Reshaping a nanobody against a TIGR02453 family protein

The starting design is a 122-residue nanobody that sits against a TIGR02453 family protein from Flavobacteriaceae, mainly through its CDR2 region. What is described here as an effect on binding is a prediction, with structures and outcomes alike computed rather than measured.

Target sequence: MAGGFFEPNKEDLFRIRKEFEIDASEIRKILNEKEFKKTFGNLLQTNAVKSAPKGFDKDHENIDLIKLKSFVVKRSYTNEEVLSEDFAETLVQHYKQLRLFFDYMSSVLTTDLNGVSLLDDL

Starting nanobody: QVQLVESGGGLVQAGGSLRLSCAASGRTDSIILMGWFRQAPGKERDIVAAIDKDGFMWYYADSVKGRFTISRDNAKNTVYLQMNSLKPEDTAVYYCNAYTDDEDDDSTGQSWGQGTQVTVSS

Co-folded model of the target and the binder:
């Protein structure tokens, strides 16, 4: 199972990076939640800039998040897990754990830096 | 209640391709996950692939990775299984499946299609 935001477009990536530059506390809370981290581990590190993206400080306290180009988690399943009669329920349970991560990232991408909705004029 | 209608099964030679479709109707707003299972003669029903309603999460069985692709069309509430490089061992009845979550009573439901036959000849 994999889930996340694989290679967001240029505008979305910039919005995510600015959010993490300003405040990464909520994303760190979600990623470090005990059951989430037990299931998925850490964000994949395989798609990142070497030092810092253009316009960001290489010494920023959140540079570990800011330098990523993709925001994806993955869980591999054993053959025993896949062959279990309850494997479908296991997938649903793990999907529900991902939901907080998805909802946070979606909120970032649907608001401006002041938290005002980009989709809703009400 | 969610109703699932499969299509796209048939007879194909090894190395060929098929595309399965599953259209969902009814209370589709309660669907959290849709997927494909298959059952070969004399075997138990096995999961093949799954995708969530937002396209945030996906799963593939190891036996189909790199050959099968699950995708969805949100506007049509339809899930597709693109099956490439088909092998005789992919011969099975393919079932569409949907998991629902009723937020009012916190219950999880499961719906199945009627199945579509895929036969891969050597």
């Amino acid at each position: 199972m994999a889930g996340g935001f694989f290679e967001p477009n240029k505008e979305d990536l910039f919005r995510i990076r600015k959010e993490f530059e300003i405040d990464a506390s909520e994303i760190r809370k979600i990623l470090n939640e005990k059951e989430f981290k037990k299931t998925f581990g850490n964000l994949l590190q395989t798609n990142a800039v070497k030092s810092a993206p253009k316009g960001f400080d290489k010494d920023h306290e959140n540079i570990d998040l800011i330098k990523l180009k993709s925001f994806v988690v993955k869980r591999s399943y054993t053959n025993e897990e896949v062959l279990s009669e309850d494997f479908a329920e296991t997938l649903v349970q793990h999907y529900k754990q991902l939901r907080l991560f998805f909802d946070y990232m979606s909120s970032v991408l649907t608001t401006d830096l002041n938290g005002v909705s980009l989709l809703d004029d009400l | 209640q969610v109703q699932l209608v499969e299509s796209g099964g048939g007879l194909v030679q090894a190395g060929g391709s098929l595309r399965l479709s599953c259209a969902a109707s009814g209370r589709t707003d309660s669907i959290i996950l849709m997927g494909w299972f298959r059952q070969a003669p004399g075997k138990e029903r096995d999961i093949v692939a799954a995708i969530d309603k937002d396209g945030f999460m996906w799963y593939y069985a190891d036996s189909v990775k790199g050959r099968f692709t699950i995708s969805r069309d949100n506007a049509k509430n339809t899930v597709y299984l693109q099956m490439n490089s088909l092998k005789p061992e992919d011969t099975a009845v393919y079932y569409c499946n949907a998991y629902t979550d009723d937020e009012d009573d916190d219950s999880t439901g499961q719906s199945w299609g009627q199945g579509t036959q895929v036969t891969v000849s050597s």

Numbering is sequential along each chain, with no antibody scheme applied. The site combines the target's N-terminal strand with a largely hydrophobic helical face. Binder F56 and W58 form backbone hydrogen bonds with target G4 and A2, while binder D52, D54, F56, M57 and Y59 lie against the helical face. Binder L33 in CDR1, I47 in the framework and Y99 in CDR3 add contacts nearby. All substitutions are in the binder, and each mutant is built on the best design so far, initially the starting one.

The first mutant is D52Y/D54W, in CDR2. D52 rests on target Y95, while D54 forms a salt bridge with target R99 and touches target F102. The predicted binding outlook is strongly negative, and the pair is dropped. No reliable pose emerges. Two large rings may not fit where short aspartates sit, though their effects cannot be separated.

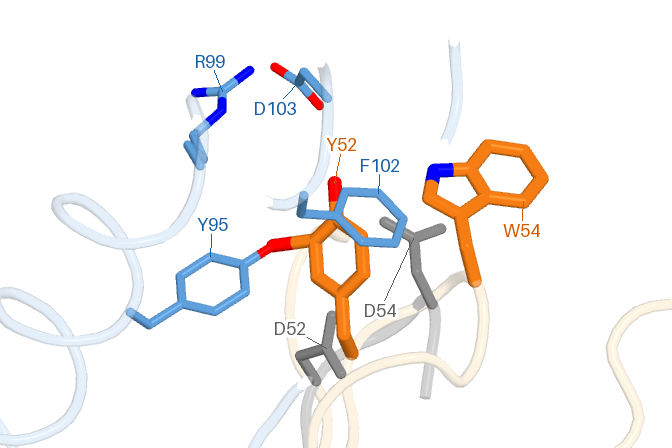
D52Y/D54W beside target Y95, R99 and F102, with old side chains gray, new ones orange and target residues blue. Dashes in these pictures mark polar contacts in a single prediction; the text goes by what most predictions agree on, which may be fewer bonds.

L33K/Y99K replaces two residues that meet target V92, with Y99 also reaching target A88. Benchmarked against the best design so far, this mutant ranks far lower for predicted binding and is discarded. It cannot be placed on the target with confidence. Burying charged lysines against a nonpolar surface probably costs too much in lost hydration.

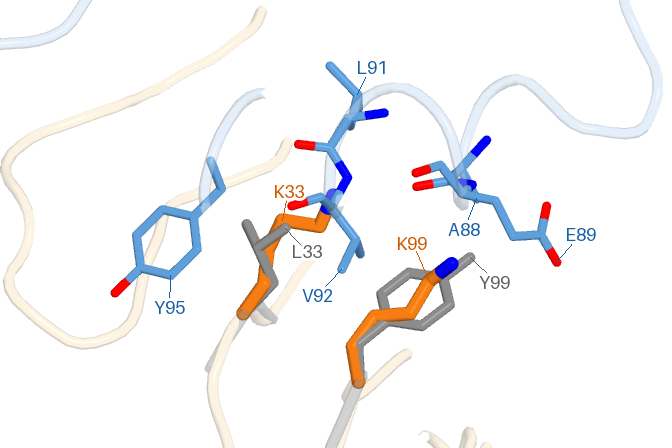
L33K/Y99K laid onto the earlier design's pose, near target A88, L91 and V92.

D101N removes the charge from a CDR3 residue that only grazes target K96. Upon this substitution, the complex is predicted to form about as readily, so D101 stays. The asparagine has no lasting contact, suggesting that the charge contributes little at this stage.

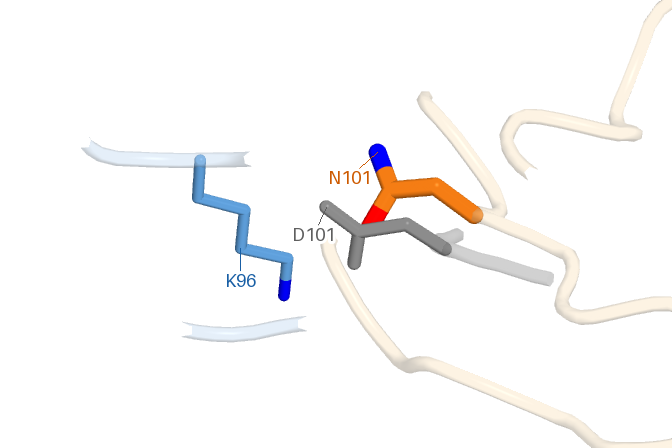
D101N beside target K96.

A50L/F56V alters two CDR2 positions. A50 has no regular partner, whereas F56 lies among target G3, G4, F5, L98, F101 and F102. Placed in the best design so far, the pair shifts predicted binding very unfavorably and is not kept. With no dependable pose, the cause is uncertain: valine may leave the ring's space empty, or leucine may crowd its neighbors.

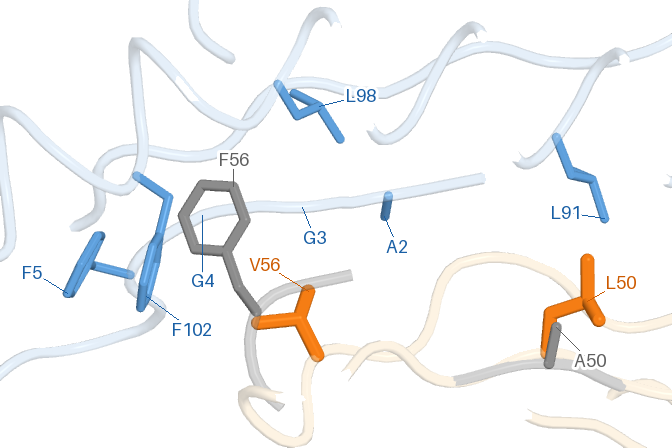
A50L/F56V laid onto the earlier design's pose, near target G4, F5, L98 and F102.

D54L puts a nonpolar side chain in place of the aspartate paired with target R99. The binding outlook is computed as roughly neutral, and D54 remains. Leucine gives up the salt bridge but lies against target R99 and F102. Either the bridge is worth little or the new packing compensates.

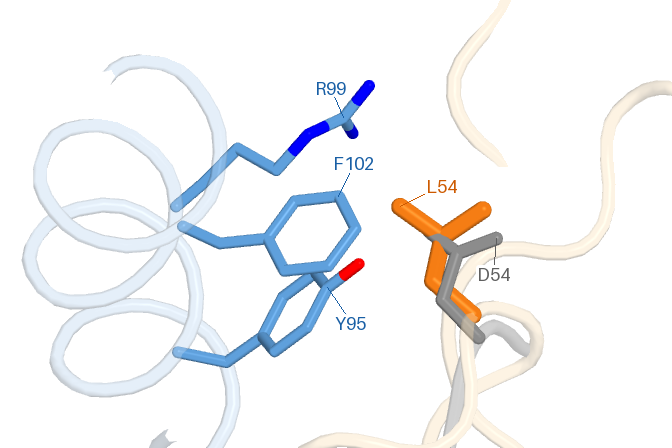
D54L with target Y95, R99 and F102.

W58F shrinks the aromatic residue lying along target A2 and G3. Compared with the best design so far, this mutant ranks higher for predicted binding and is carried forward. F58 keeps the backbone hydrogen bond to target A2 and now meets target F6. The smaller ring probably settles against this aromatic neighbor more easily than tryptophan can.

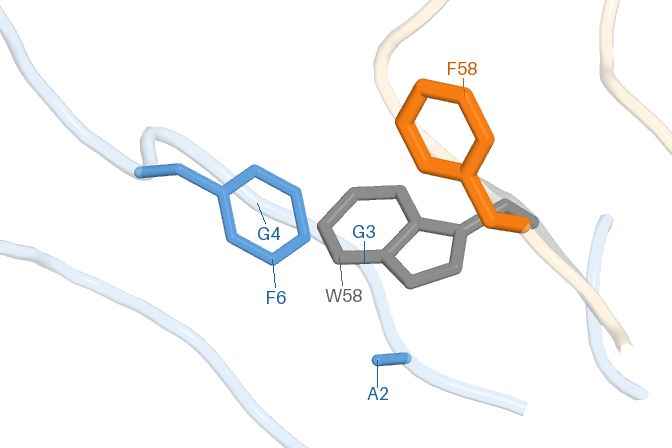
W58F with target A2, G3, G4 and F6.

M57F/D102F comes next. Binder M57 touches target M1, Y95 and L98, while binder D102 in CDR3 has no consistent contact. With these substitutions the complex is expected to form more readily, and both join W58F in the best design so far. F57 sits among target M1, L91, H94 and Y95, and binder F56 gains contact with target R99. The binder's new F102 has no regular partner here. Fuller packing at position 57 is a plausible explanation, but neither substitution is tested alone.

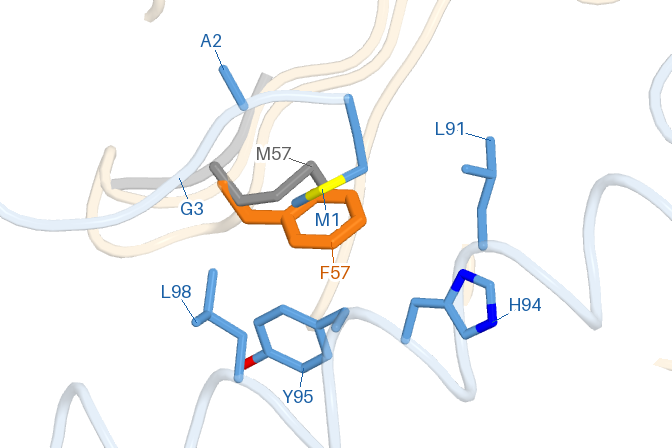
M57F among target M1, L91, H94, Y95 and L98.

I32L changes the branching of a CDR1 residue that now touches target Y95. It leaves predicted binding about where it was and is not adopted. Leucine keeps that contact, and binder L33 picks up target L91. The two similarly sized hydrophobic side chains seem to serve equally well.

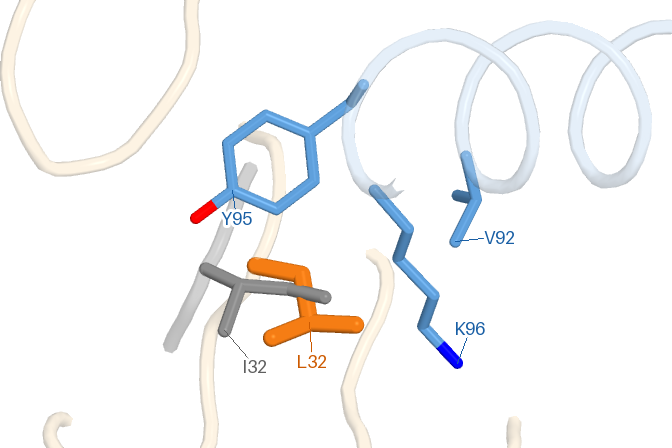
I32L near target V92, Y95 and K96.

L33Y/Y59E replaces L33, which just brushes target V92, and Y59, which rests on target M1, Y77, F87 and L91. The computed outlook is strongly negative, so both are left behind. The nanobody shifts: Y33 meets target M1 and L91, and E59 hydrogen-bonds to the backbone of target M1. Binder I47 loses target F87, and binder F56 loses its hydrogen bond to target G4. A carboxylate probably suits this hydrophobic patch poorly, although the larger residue at 33 may also contribute.

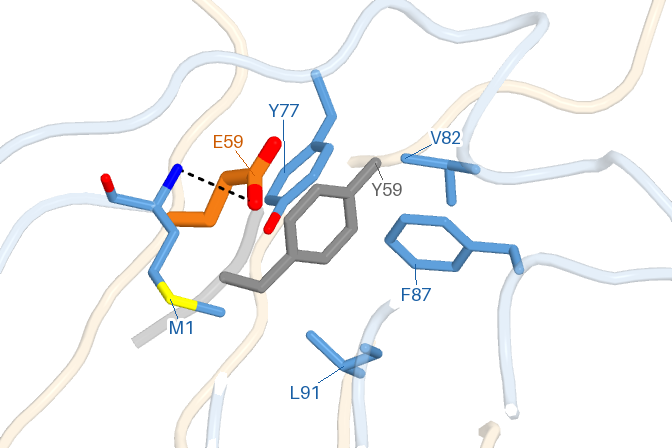
Y59E with target M1, Y77, F87 and L91.

F57Y/F58Y adds a hydroxyl to each of two rings, the first among target M1, L91, H94 and Y95, the second against target F6. Against the best design so far, the mutant ranks far lower in modelled binding, and the phenylalanines stay. Y58 preserves its predecessor's contacts. Y57 hydrogen-bonds to the backbone of target L91 and now touches target L98 and F102, while binder F56 loses target Y95 and L98. Accommodating a hydroxyl may disturb more packing than the new bond repays, though neither tyrosine can be singled out.

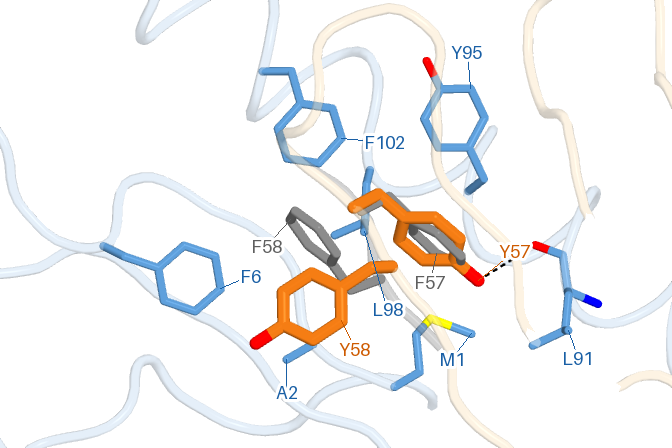
F57Y/F58Y with target A2, F6, L91, Y95 and L98.

F58M exchanges the ring beside target F6 for a flexible nonpolar chain. The complex is predicted to form less readily, and F58 is retained. Methionine still touches target F6 and keeps the backbone bond to target A2, so the contacts alone do not explain the loss. A rigid ring may simply fit more snugly.

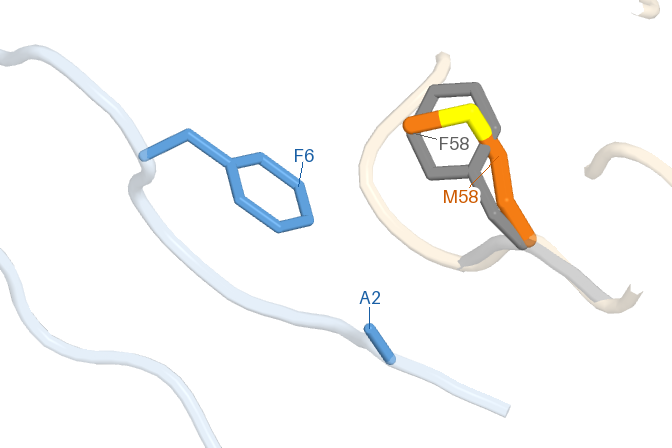
F58M beside target A2 and F6.

F58R introduces a positive charge at that same position next to target F6. It shifts predicted binding sharply for the worse and is dropped. The backbone bond to target A2 survives, but contact with target F6 disappears, and binder F57 loses target H94. Backbone pairing apparently cannot make up for an ill-suited side chain.

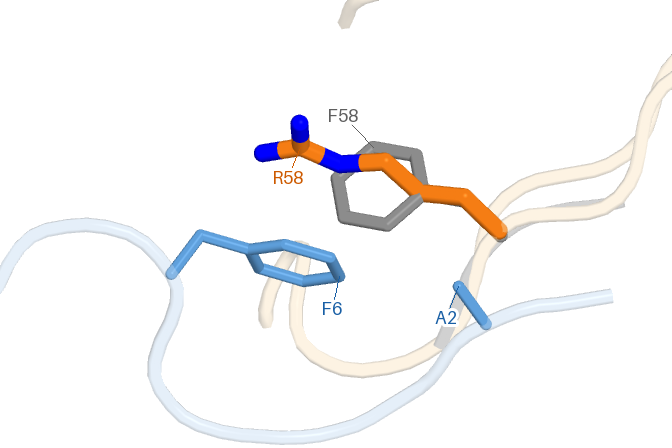
F58R beside target A2 and F6.

Y59M removes the ring that spans target M1, Y77, F87 and L91. The modelled binding outlook is strongly negative, and Y59 stays. Methionine reaches only target M1 and Y77, and binder I47 also loses target F87. Hydrophobicity alone seems insufficient here, probably because the breadth of the ring is needed to cover the patch.

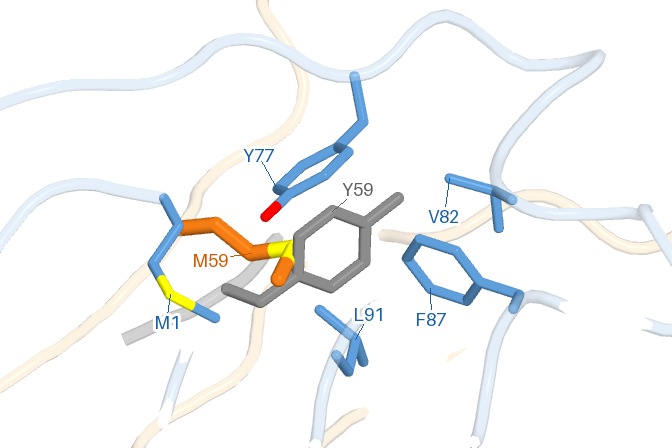
Y59M with target M1, Y77, F87 and L91.

F56I/Y99F changes F56, now against target Y95, L98, R99 and F102, and Y99, against target V92. Benchmarked against the best design so far, it ranks lower for predicted binding and is set aside. I56 keeps the backbone bond and most partners but loses target R99. F99 touches target A88 and V92, and binder I32 loses target Y95. Isoleucine may cover the site less fully, though the missing hydroxyl at 99 could matter too.

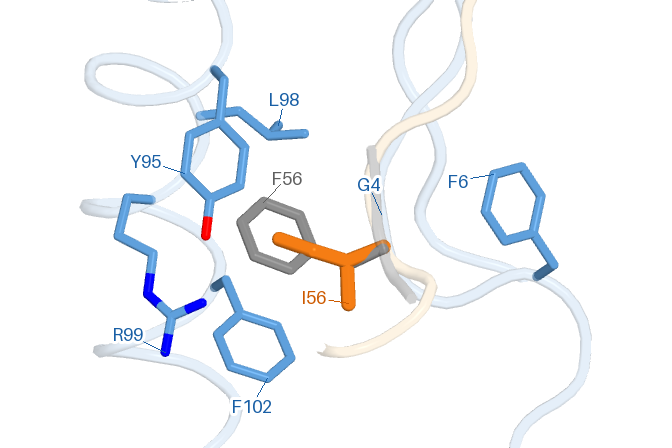
F56I with target G4, Y95, L98, R99 and F102.

T100P alters a CDR3 residue with no persistent target contact. Upon this substitution, the complex is predicted to form more readily, and the mutant becomes the best design so far. Proline itself only skims target V92, but binder I32, L33 and Y99 gain contacts with target V92, L91 and A88, respectively. Because proline restricts the backbone, it may hold the loop in a shape that helps other residues seat.

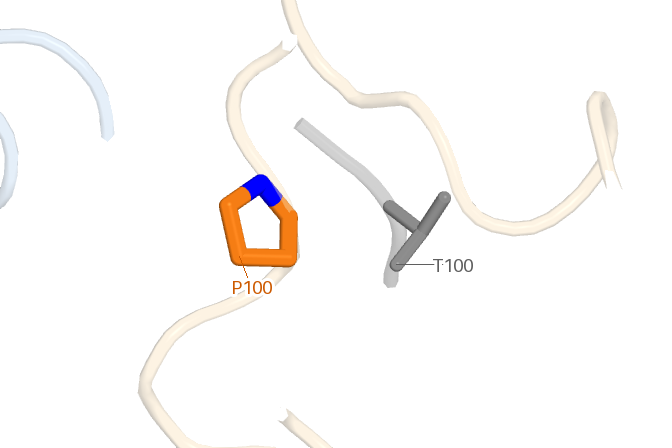
T100P, with no target residue close enough to be drawn.

F56L/Y99H replaces the ring lying on target Y95, L98, R99 and F102 and the tyrosine now touching target A88, L91 and V92. The pair shifts computed binding unfavorably and is not kept. L56 retains its backbone bond but packs only against target F5 and F102. H99 hydrogen-bonds to target E89 and keeps target V92, giving up its other partners. Lost nonpolar coverage at either position may outweigh the new bond.

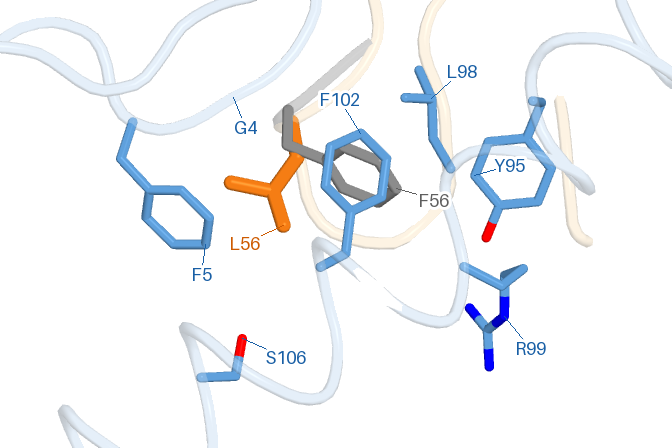
F56L with target G4, F5, Y95, L98 and F102.

L33F/Y99F involves two residues that share target L91 and V92, with L33 also touching target Y95 and Y99 touching target A88. Relative to the best design so far, this mutant ranks far lower for predicted binding and is discarded. F33 keeps the same partners, but binder F99 and F57 lose target L91, and binder F56 loses target Y95 and L98. Extra bulk at 33 may unsettle CDR2, although the change at 99 cannot be excluded.

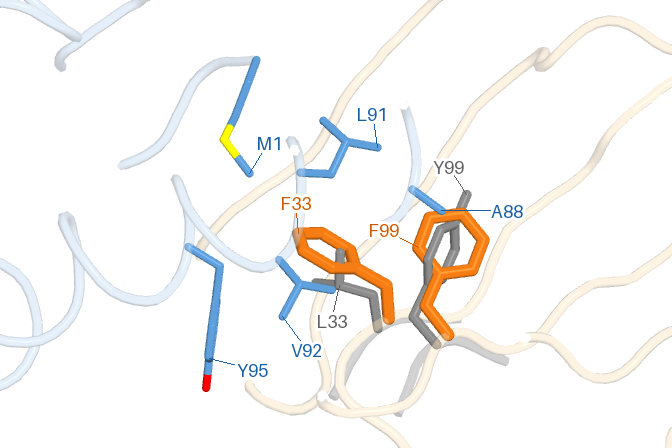
L33F/Y99F with target A88, L91, V92 and Y95.

Y59K places lysine where tyrosine lies against target Y77, F87 and L91. The complex is expected to form far less readily, and tyrosine is retained. No trustworthy pose is available. Together with the methionine and glutamate mutants, this suggests that the patch needs a broad ring, with charge a likely further burden.

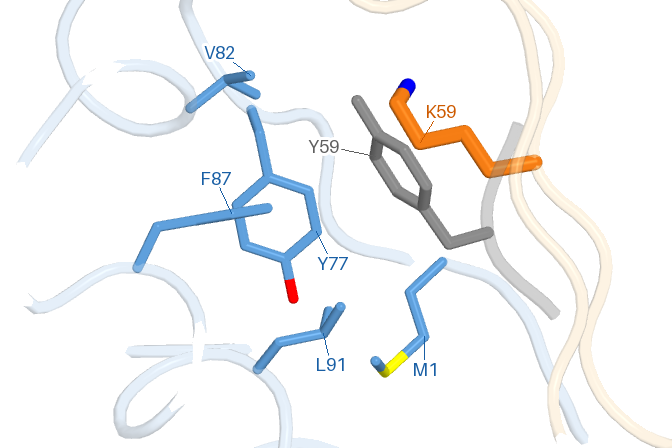
Y59K with target M1, Y77, F87 and L91.

The best design overall is M57F/W58F/T100P/D102F. Its predicted binding is far better than that of the starting design, and its interface is modelled with confidence. In this complex, binder F102 does reach target A88, E89 and V92, and binder D101 and E103 form salt bridges with target K96.

Final nanobody: QVQLVESGGGLVQAGGSLRLSCAASGRTDSIILMGWFRQAPGKERDIVAAIDKDGFFFYYADSVKGRFTISRDNAKNTVYLQMNSLKPEDTAVYYCNAYPDFEDDDSTGQSWGQGTQVTVSS

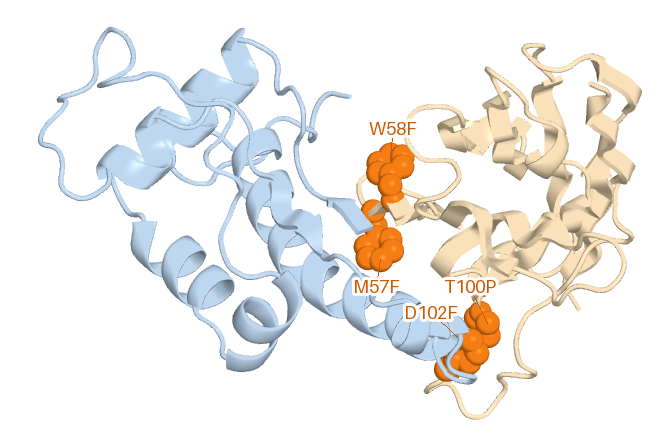
The whole final complex, with the target pale blue, the binder pale orange and the side chains that differ from the start as orange spheres.

For this target, the predictions favor an aromatic run at binder positions 56 to 59, anchored by backbone hydrogen bonds to target A2 and G4. Phenylalanine is favored at 56 against target Y95, L98, R99 and F102, at 57 between target M1 and the helix, and at 58 beside target F6. Tyrosine is favored at 59 over target Y77, F87 and L91. The evidence is cleanest at 58 and 59, where substitutions are tested singly.

Around that core, the predictions favor medium-sized aliphatic residues at binder 32 and 33, tyrosine at 99 and proline at 100, with phenylalanine at 102 as a possible contributor. Binder position 54 accepts aspartate or leucine. The predictions argue against charges on the hydrophobic face and against replacing the core rings with nonaromatic chains. Paired substitutions also warn against hydroxyls at binder 57 and 58 and bulky rings at 33, 52 and 54. A new hydrogen bond here is unlikely to repay the packing it displaces.